# Reading an antibody interface on PemK, swap by swap

The surface this antibody Fv covers on the bacterial growth inhibitor PemK has three main parts: a strand carrying a phenylalanine, a polar loop with accessible backbone groups, and a second loop presenting a lysine and a proline.

Target sequence: MRGDLVTIAMQGDFGKPRPALVIQANQFNEHGTVTLLPITSTLVAAPLMRVTVQPNAENGLQKPSQVMVDKTMTVKRSKVGPAFGQIDANTLVEVERCLAVFLGVAK

Starting Fv: VH: QVQLVQSGAEVKKPGASVKVSCKAFGYTFTDYTIHWVRQAPGQGLEWVGWIRPKLGLTNYAQKFQGRVTMTRDTSISTAYMELSRLRSDDTAVYYCARALRLESPFDIWGQGTMVTVSS VL: DIQMTQSPSSVSASVGDRVTIACRASESWDDNLNWYQQRPGKAPQLLIYAASNLQSGVPSRFSGSGSGTDFTLTINSLQPEDFATYYCQQYYYLRATFGGGTKLEIK

In silico complex, binder last:
Amino acid sequence: MRGDLVTIAMQGDFGKPRPALVIQANQFNEHGTVTLLPITSTLVAAPLMRVTVQPNAENGLQKPSQVMVDKTMTVKRSKVGPAFGQIDANTLVEVERCLAVFLGVAK
Amino acid sequence: QVQLVQSGAEVKKPGASVKVSCKAFGYTFTDYTIHWVRQAPGQGLEWVGWIRPKLGLTNYAQKFQGRVTMTRDTSISTAYMELSRLRSDDTAVYYCARALRLESPFDIWGQGTMVTVSS
Amino acid sequence: DIQMTQSPSSVSASVGDRVTIACRASESWDDNLNWYQQRPGKAPQLLIYAASNLQSGVPSRFSGSGSGTDFTLTINSLQPEDFATYYCQQYYYLRATFGGGTKLEIK
């Protein structure tokens, strides 16, 4: 579901499985793939490409983390674990704004 | 002061279900993940799964997928584990334990609930 | 999945001895390894978290070390109350995995 925090079971640029934010619209929840943004605990100053999230009871993150807006990925639904948390609405709006800028669909 | 108190021992027949409760005291129930861990007589610890009480999200060990359901009632600070289609090798002490975040240690454990499955 | 192998499965030692218990992971993960003590008939109790951090209220004779695949719990100057079974535990894809346990018996 859009806004869910999940783990993904894949090897790639990240080497190890990572938490990720589901950004796929809910009308596509029956689709065989899921589009998401990886989350890292390696914090950098990169406005528009990183959105910082503080850990809380809803998101379940262990420590301060960043949504990687520049690392959109699509994986098979079978590679996505159960949701462990949910991002707050204000943070999701900020991610959406950054993603629109990064993809060149907003000015 | 901070404690988890579990429901009493249960004796069940094969094919039945059991529901164990775990009531939290002395802390904000929705801030912590609740894990369930079982221990067969004379055996080691086996993780069953977790529930995050804030949103009710769950994750189950693959061995129990399809037979276990974890729920909670936040109004009474209580977590539940229900195991269905019981068989004799489900005989164990079932513990609940809390963890602050998803990869945090289990810092407080319930006293355990003995579930005996016999014909 | 990560398998956690503890050795030895049991050990007999005298009061005052130094005892070392090993936990080996089948692969390197994140060094977030925890140790628990379980006295007969009681629930487990946390001793060590994140490989080497002593839980509040745990005597300083307990210590943990290790990284990668090899972790140890050390009890310096064994006391009669240390008669128990000791378990290591690590997470893998947010799922907990326990070692098989080490039973410590006092001669």

All structures and binding changes here come from computational prediction, with nothing measured. Numbering is sequential along each chain, and binder residues are marked VH or VL, while unmarked residues are PemK's.

At the start, VH Trp50, VH Leu57, VH Leu102 and VL Leu94 surround Phe84. VH Arg52 and VH Arg101 hydrogen-bond to the backbone of the polar loop, Pro55 to Gln62, while VL Trp29 and VL Tyr93 rest on Pro17.

## CDR-H3, between Phe84 and the polar loop

The first candidate, VH L102I/S104T with VL Y92S, outperforms the start in silico. VH Ile102 sits on Phe84 as the leucine did, VH 104 still only grazes Gln62, and VL Ser92 brushes Pro17 where the tyrosine had no stable contact.

More changes nearby. VH Arg52 gains packing against Phe84, VH Asn59 reaches Pro82, VL Tyr93 trades Pro17 for Thr7, and VL Leu94 leaves Phe84. The benefit may come from this resettling, though no single swap can claim it. All three carry forward as the running best.

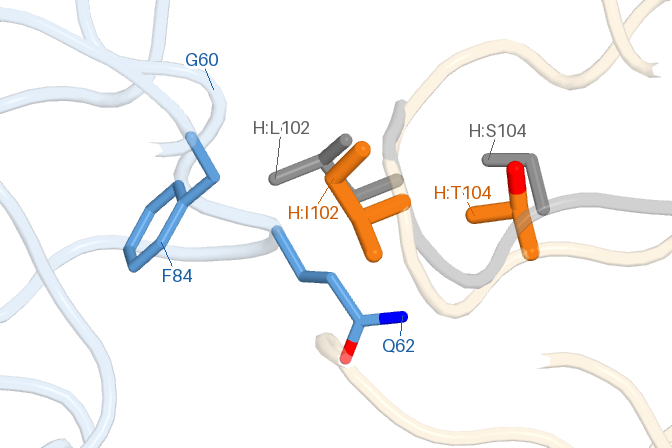
VH L102I/S104T near PemK Gly60, Gln62 and Phe84, with old side chains in gray, new ones in orange and target residues in blue. Each close-up shows one of several predicted models, with close polar atoms joined by dashes; the description keeps to bonds found in a majority of the models.

VH K54Y/R101Y underperforms the running best by a wide margin. VH Lys54 had rested on Ala57 and Glu58, while VH Arg101 lay along Asn56, Gly60, Leu61 and Gln62 and hydrogen-bonded to the Leu61 backbone. The variant cannot be placed reliably, so what the tyrosines touch is unknown.

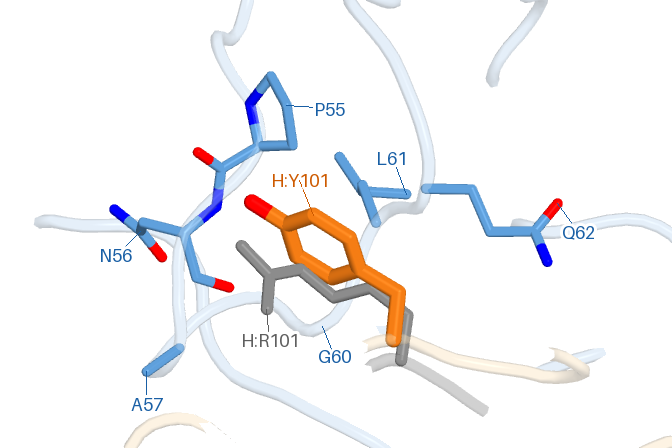
VH R101Y, overlaid on the earlier pose, beside PemK Asn56, Leu61 and Gln62.

With VH D31L/L57E, the design again underperforms heavily in silico. VH Asp31 had only grazed Ala57, but VH Leu57 had covered Phe84 and Gly85. Burying a carboxylate there would plausibly be costly, although no dependable pose is available to confirm it.

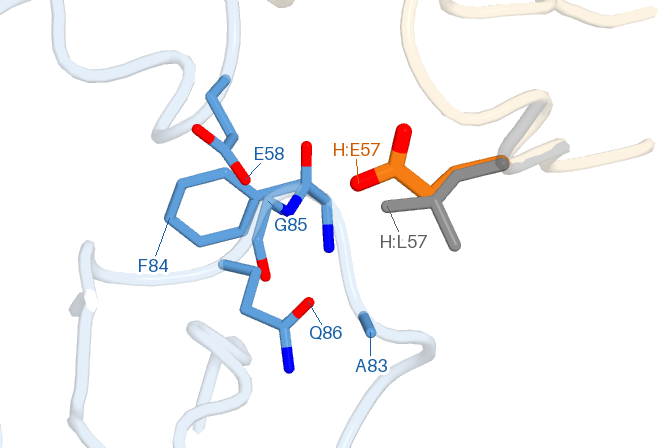
VH L57E, overlaid on the earlier pose, near PemK Ala83, Phe84 and Gly85.

VH R52N/E103T plus VL W29D also underperforms badly. VH Asn52 keeps the arginine's hydrogen bond to the Ala57 backbone but loses its bond and packing with Phe84. VH Thr103 hydrogen-bonds to Gln62, giving up the glutamate's salt bridge to Lys16, and VL Asp29 loses the tryptophan's hold on Lys16 and Pro17. Loosening two regions at once may explain the size of the drop.

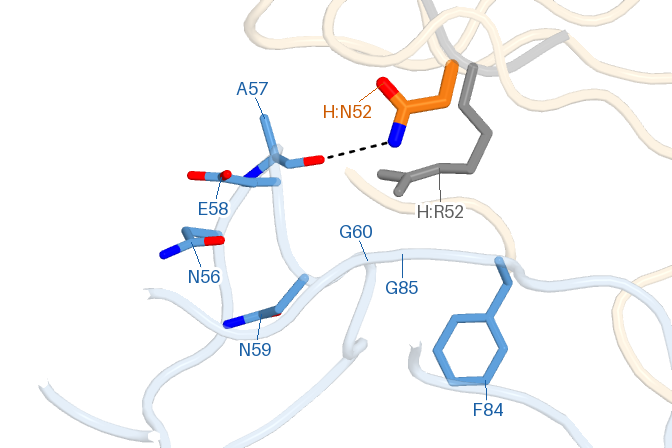
VH R52N among PemK Ala57, Glu58 and Phe84.

Pairing VH R101Y with VL E27L gives a candidate that strongly underperforms in silico. The tyrosine touches Pro55 and Gln62 but lacks the arginine's bond to Leu61 and most of its spread along the loop. The salt bridge from VH Glu103 to Lys16 also goes. VL 27 loses only faint contact with Phe14 and Gly15, making the VH swap the likelier cause.

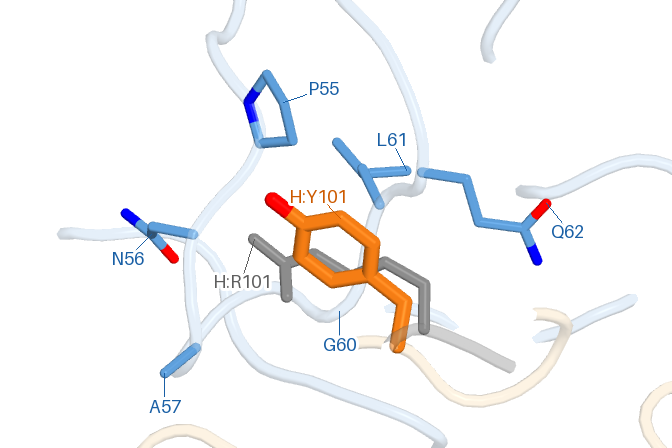
VH R101Y against PemK Pro55, Leu61 and Gln62.

## The light chain and the Lys16 loop

VH W50M with VL W29D/S92Y performs on a par with the running best. VH Met50 gives up the tryptophan's contact with Phe84, and VL Tyr92 loses the serine's light touch on Pro17. This time VL Asp29 forms a salt bridge with Lys16, as VH Glu103 loses its own, and VH Ile102 gains a backbone hydrogen bond to Gly60. Gains and losses appear to cancel, and the swaps are not kept.

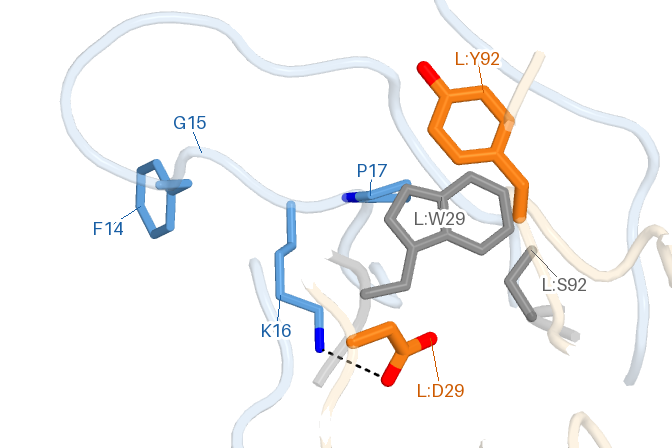
VL W29D/S92Y beside PemK Lys16 and Pro17.

VH I102D with VL D30Q/Y93F underperforms severely in silico. Before, VH Ile102 touched Phe84, VL Asp30 paired with Lys16, and VL Tyr93 lay against Thr7 and Phe84. No trustworthy pose emerges afterward. A charge beside Phe84, a lost ion pair and a missing hydroxyl are all possible causes.

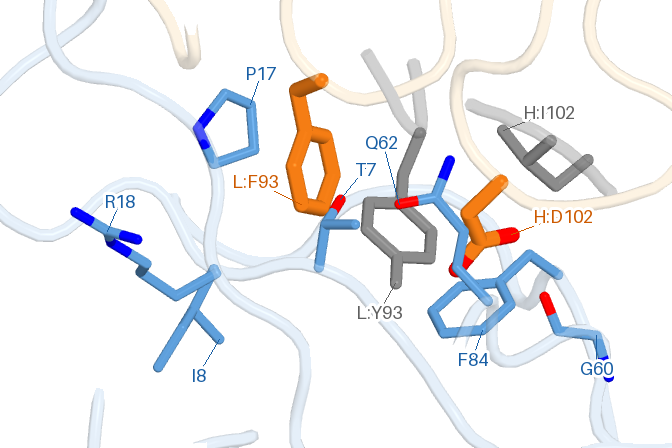
VL Y93F and VH I102D, overlaid on the earlier pose, near PemK Thr7, Gln62 and Phe84.

## CDR-H2 and the Phe84 strand

Next comes VH L57F/T104S, which outperforms the running best in silico. VH Phe57 keeps the leucine's contacts with Phe84 and Gly85 and adds Ala83. A broad ring plausibly suits this stretch, where alanine and glycine leave the backbone exposed.

VH Ser104 hydrogen-bonds to Gln62 through both backbone and side chain, where threonine hardly reached it, and VH Ile102 gains a backbone bond to Gly60. Either swap could be responsible, and both join the running best.

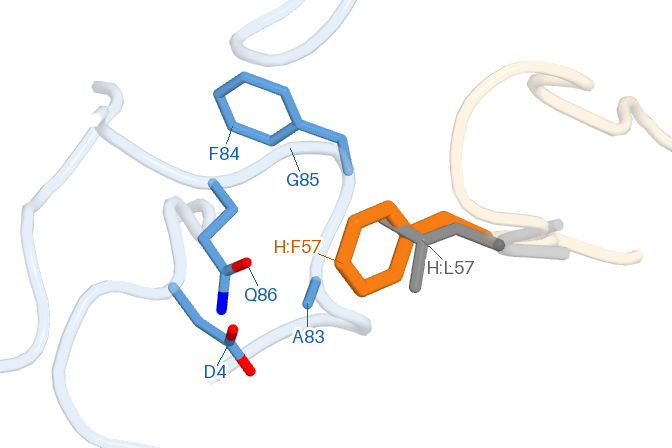
VH L57F over PemK Ala83, Phe84 and Gly85.

VH T30I/R52Q comes out about level and is not carried forward. VH 30 skims Ala57 either way. VH Gln52 rests on Ala57 but loses the arginine's backbone bonds to Ala57 and Phe84, along with its Phe84 packing. A new bond from VH Arg101 to the Pro55 backbone may compensate, but the contacts do not fully explain this tolerance.

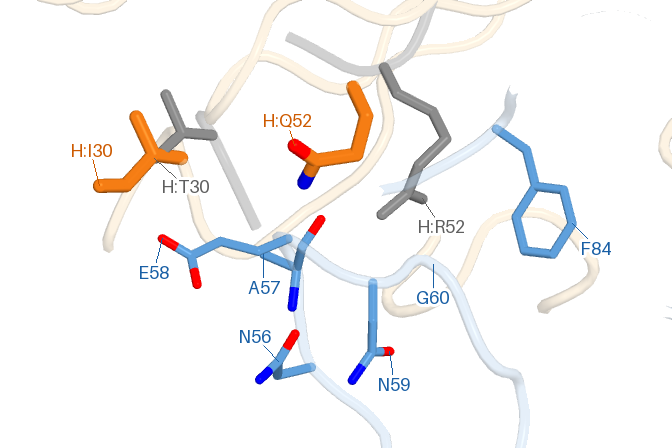
VH T30I/R52Q near PemK Ala57, Glu58 and Phe84.

## Along the Pro55 to Gln62 loop

The candidate carrying VH K54N/R101L/S104Y underperforms by a large margin in silico. VH Asn54 scarcely reaches Ala57 and Glu58, VH Leu101 retains only Gln62 of the arginine's partners, and VH Tyr104 loses the serine's bonds to Gln62. All three swaps loosen the same loop, so the blame cannot be divided.

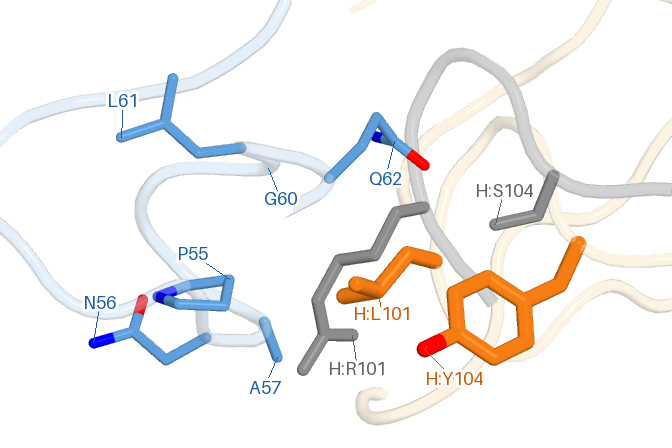
VH R101L/S104Y along PemK Asn56, Leu61 and Gln62.

VH R101F/I102M likewise underperforms sharply. VH Phe101 touches only Gln62, VH Met102 stays on Gly60 but loses its backbone bond there and its Phe84 contact, and VH Ser104 releases Gln62. Tyrosine, leucine and phenylalanine at VH 101 have now all accompanied large drops. None is tested alone, but the pattern suggests this loop needs arginine's reach and its ability to donate hydrogen bonds to backbone carbonyls.

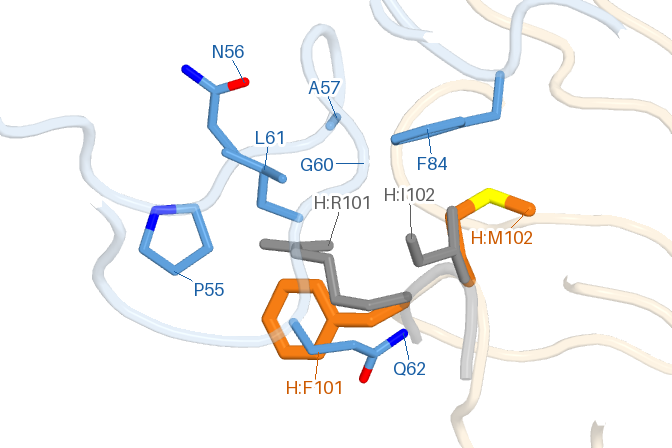
VH R101F/I102M near PemK Gly60, Gln62 and Phe84.

## Around Phe84 and across to Pro17

Combining VH R52I with VL W29G makes the design underperform greatly in silico. VH Ile52 has no side-chain donor to replace the arginine's bonds and only brushes Phe84, while VL Gly29 has no ring to lay on Pro17. CDR-H3 also loses backbone bonds to Gly60 and Gln62, so the disturbance seems to spread.

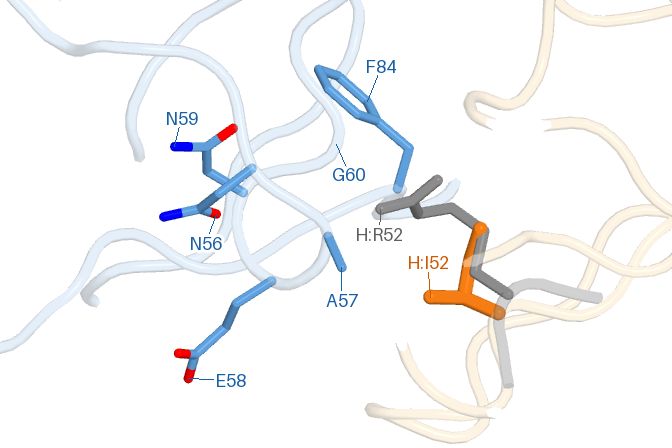
VH R52I beside PemK Ala57, Gly60 and Phe84.

VH I102F with VL W29F underperforms too, though less steeply. VH Phe102 still meets Phe84 but loses the isoleucine's packing and backbone bond with Gly60, and VL Phe29 fails to hold Pro17 as tryptophan did. Both positions remain hydrophobic, which suggests that shape matters at one or both.

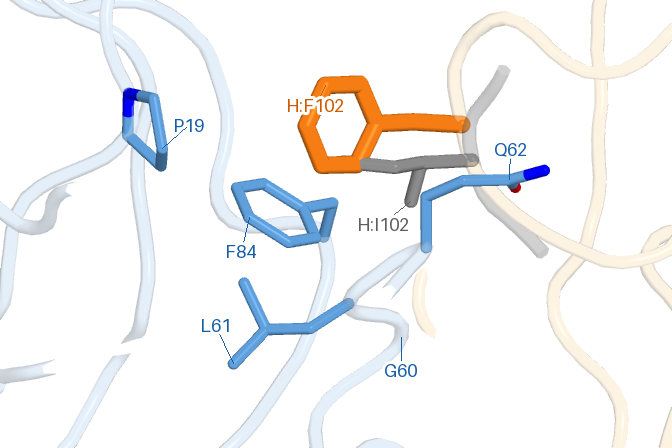
VH I102F among PemK Pro19, Gly60 and Phe84.

For VH K54W/F57M/S104T, the result is heavy underperformance in silico. VH Trp54 and VH Met57 touch the same residues as their predecessors, while VH Thr104 leans on Gln62 without the serine's hydrogen bonds. VH Leu55 also leaves Glu58. These losses may contribute, but an earlier running best carried threonine at VH 104, and the contacts do not account well for so large a drop.

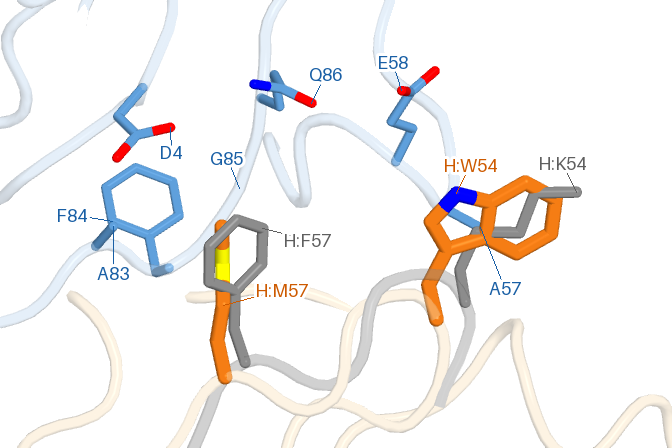
VH K54W/F57M near PemK Ala57, Glu58, Ala83 and Phe84.

VH T30F/R52N plainly underperforms the running best. VH 30 remains marginal at Ala57. VH Asn52 again keeps the Ala57 bond and loses Phe84, while VH Lys54 slips off Ala57 and VH Arg101 off Gly60 and Leu61. Asparagine may be too short where glutamine suffices, though those two candidates also differ at VH 30.

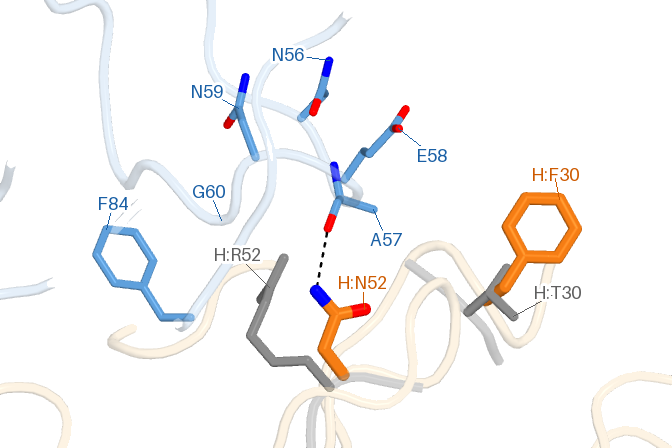
VH T30F/R52N near PemK Ala57, Gly60 and Phe84.

VH I102L with VL Y91N outperforms the running best in silico, and both swaps are kept. The restored VH Leu102 holds Phe84 but gives up the isoleucine's contacts with Gly60. VL Asn91 just reaches Lys16, where the tyrosine had no lasting contact.

Around them, VH Glu103 packs against Lys16, VL Glu27 hydrogen-bonds to the Gly15 backbone and VH Asn59 returns to Pro82, while VL Tyr93 leaves Pro17 and VL Leu94 leaves Phe84. Better seating on the Lys16 loop is a reasonable inference, but neither swap is isolated.

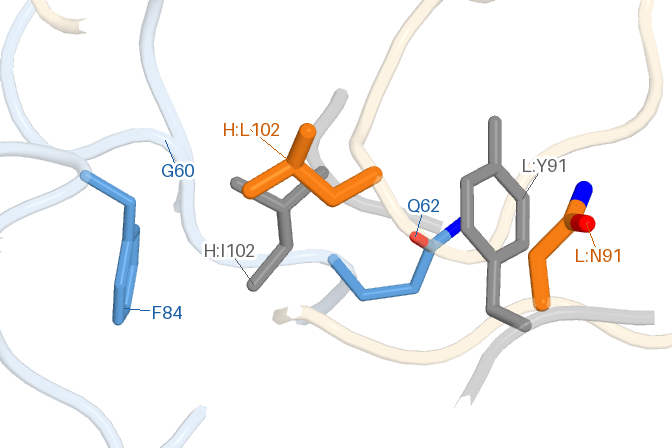
VH I102L and VL Y91N with PemK Gly60, Gln62 and Phe84.

## The interface as a whole

That candidate is the overall best and far outperforms the start in silico, with a confidently predicted interface. Since VH 102 and VH 104 have reverted, its net swaps are VH L57F and VL Y91N/Y92S.

Final Fv: VH: QVQLVQSGAEVKKPGASVKVSCKAFGYTFTDYTIHWVRQAPGQGLEWVGWIRPKLGFTNYAQKFQGRVTMTRDTSISTAYMELSRLRSDDTAVYYCARALRLESPFDIWGQGTMVTVSS VL: DIQMTQSPSSVSASVGDRVTIACRASESWDDNLNWYQQRPGKAPQLLIYAASNLQSGVPSRFSGSGSGTDFTLTINSLQPEDFATYYCQQNSYLRATFGGGTKLEIK

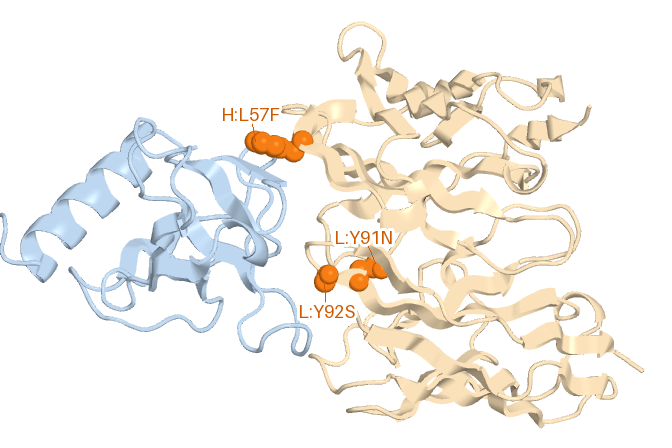
The final complex, with PemK in pale blue, the Fv in pale orange and side chains that differ from the start as orange spheres.

Around Phe84, the predictions favor a hydrophobic rim, with phenylalanine at VH 57 and leucine or isoleucine at VH 102, supported by VH Trp50 and VL Tyr93. Along the polar loop they favor hydrogen-bond donors: above all arginine at VH 101, with a small serine at VH 104 and arginine, or possibly glutamine, at VH 52. At Lys16 and Pro17, the favored arrangement has acidic partners at VH 103 and VL 30, tryptophan packing from VL 29, and small polar residues at VL 91 and VL 92.

Because every candidate combines swaps, the warnings are patterns rather than proofs. The predictions disfavor replacing VH Arg101 or VH Lys54, putting asparagine or isoleucine at VH 52, removing the VL 29 contact without a substitute, and placing acidic side chains against Phe84.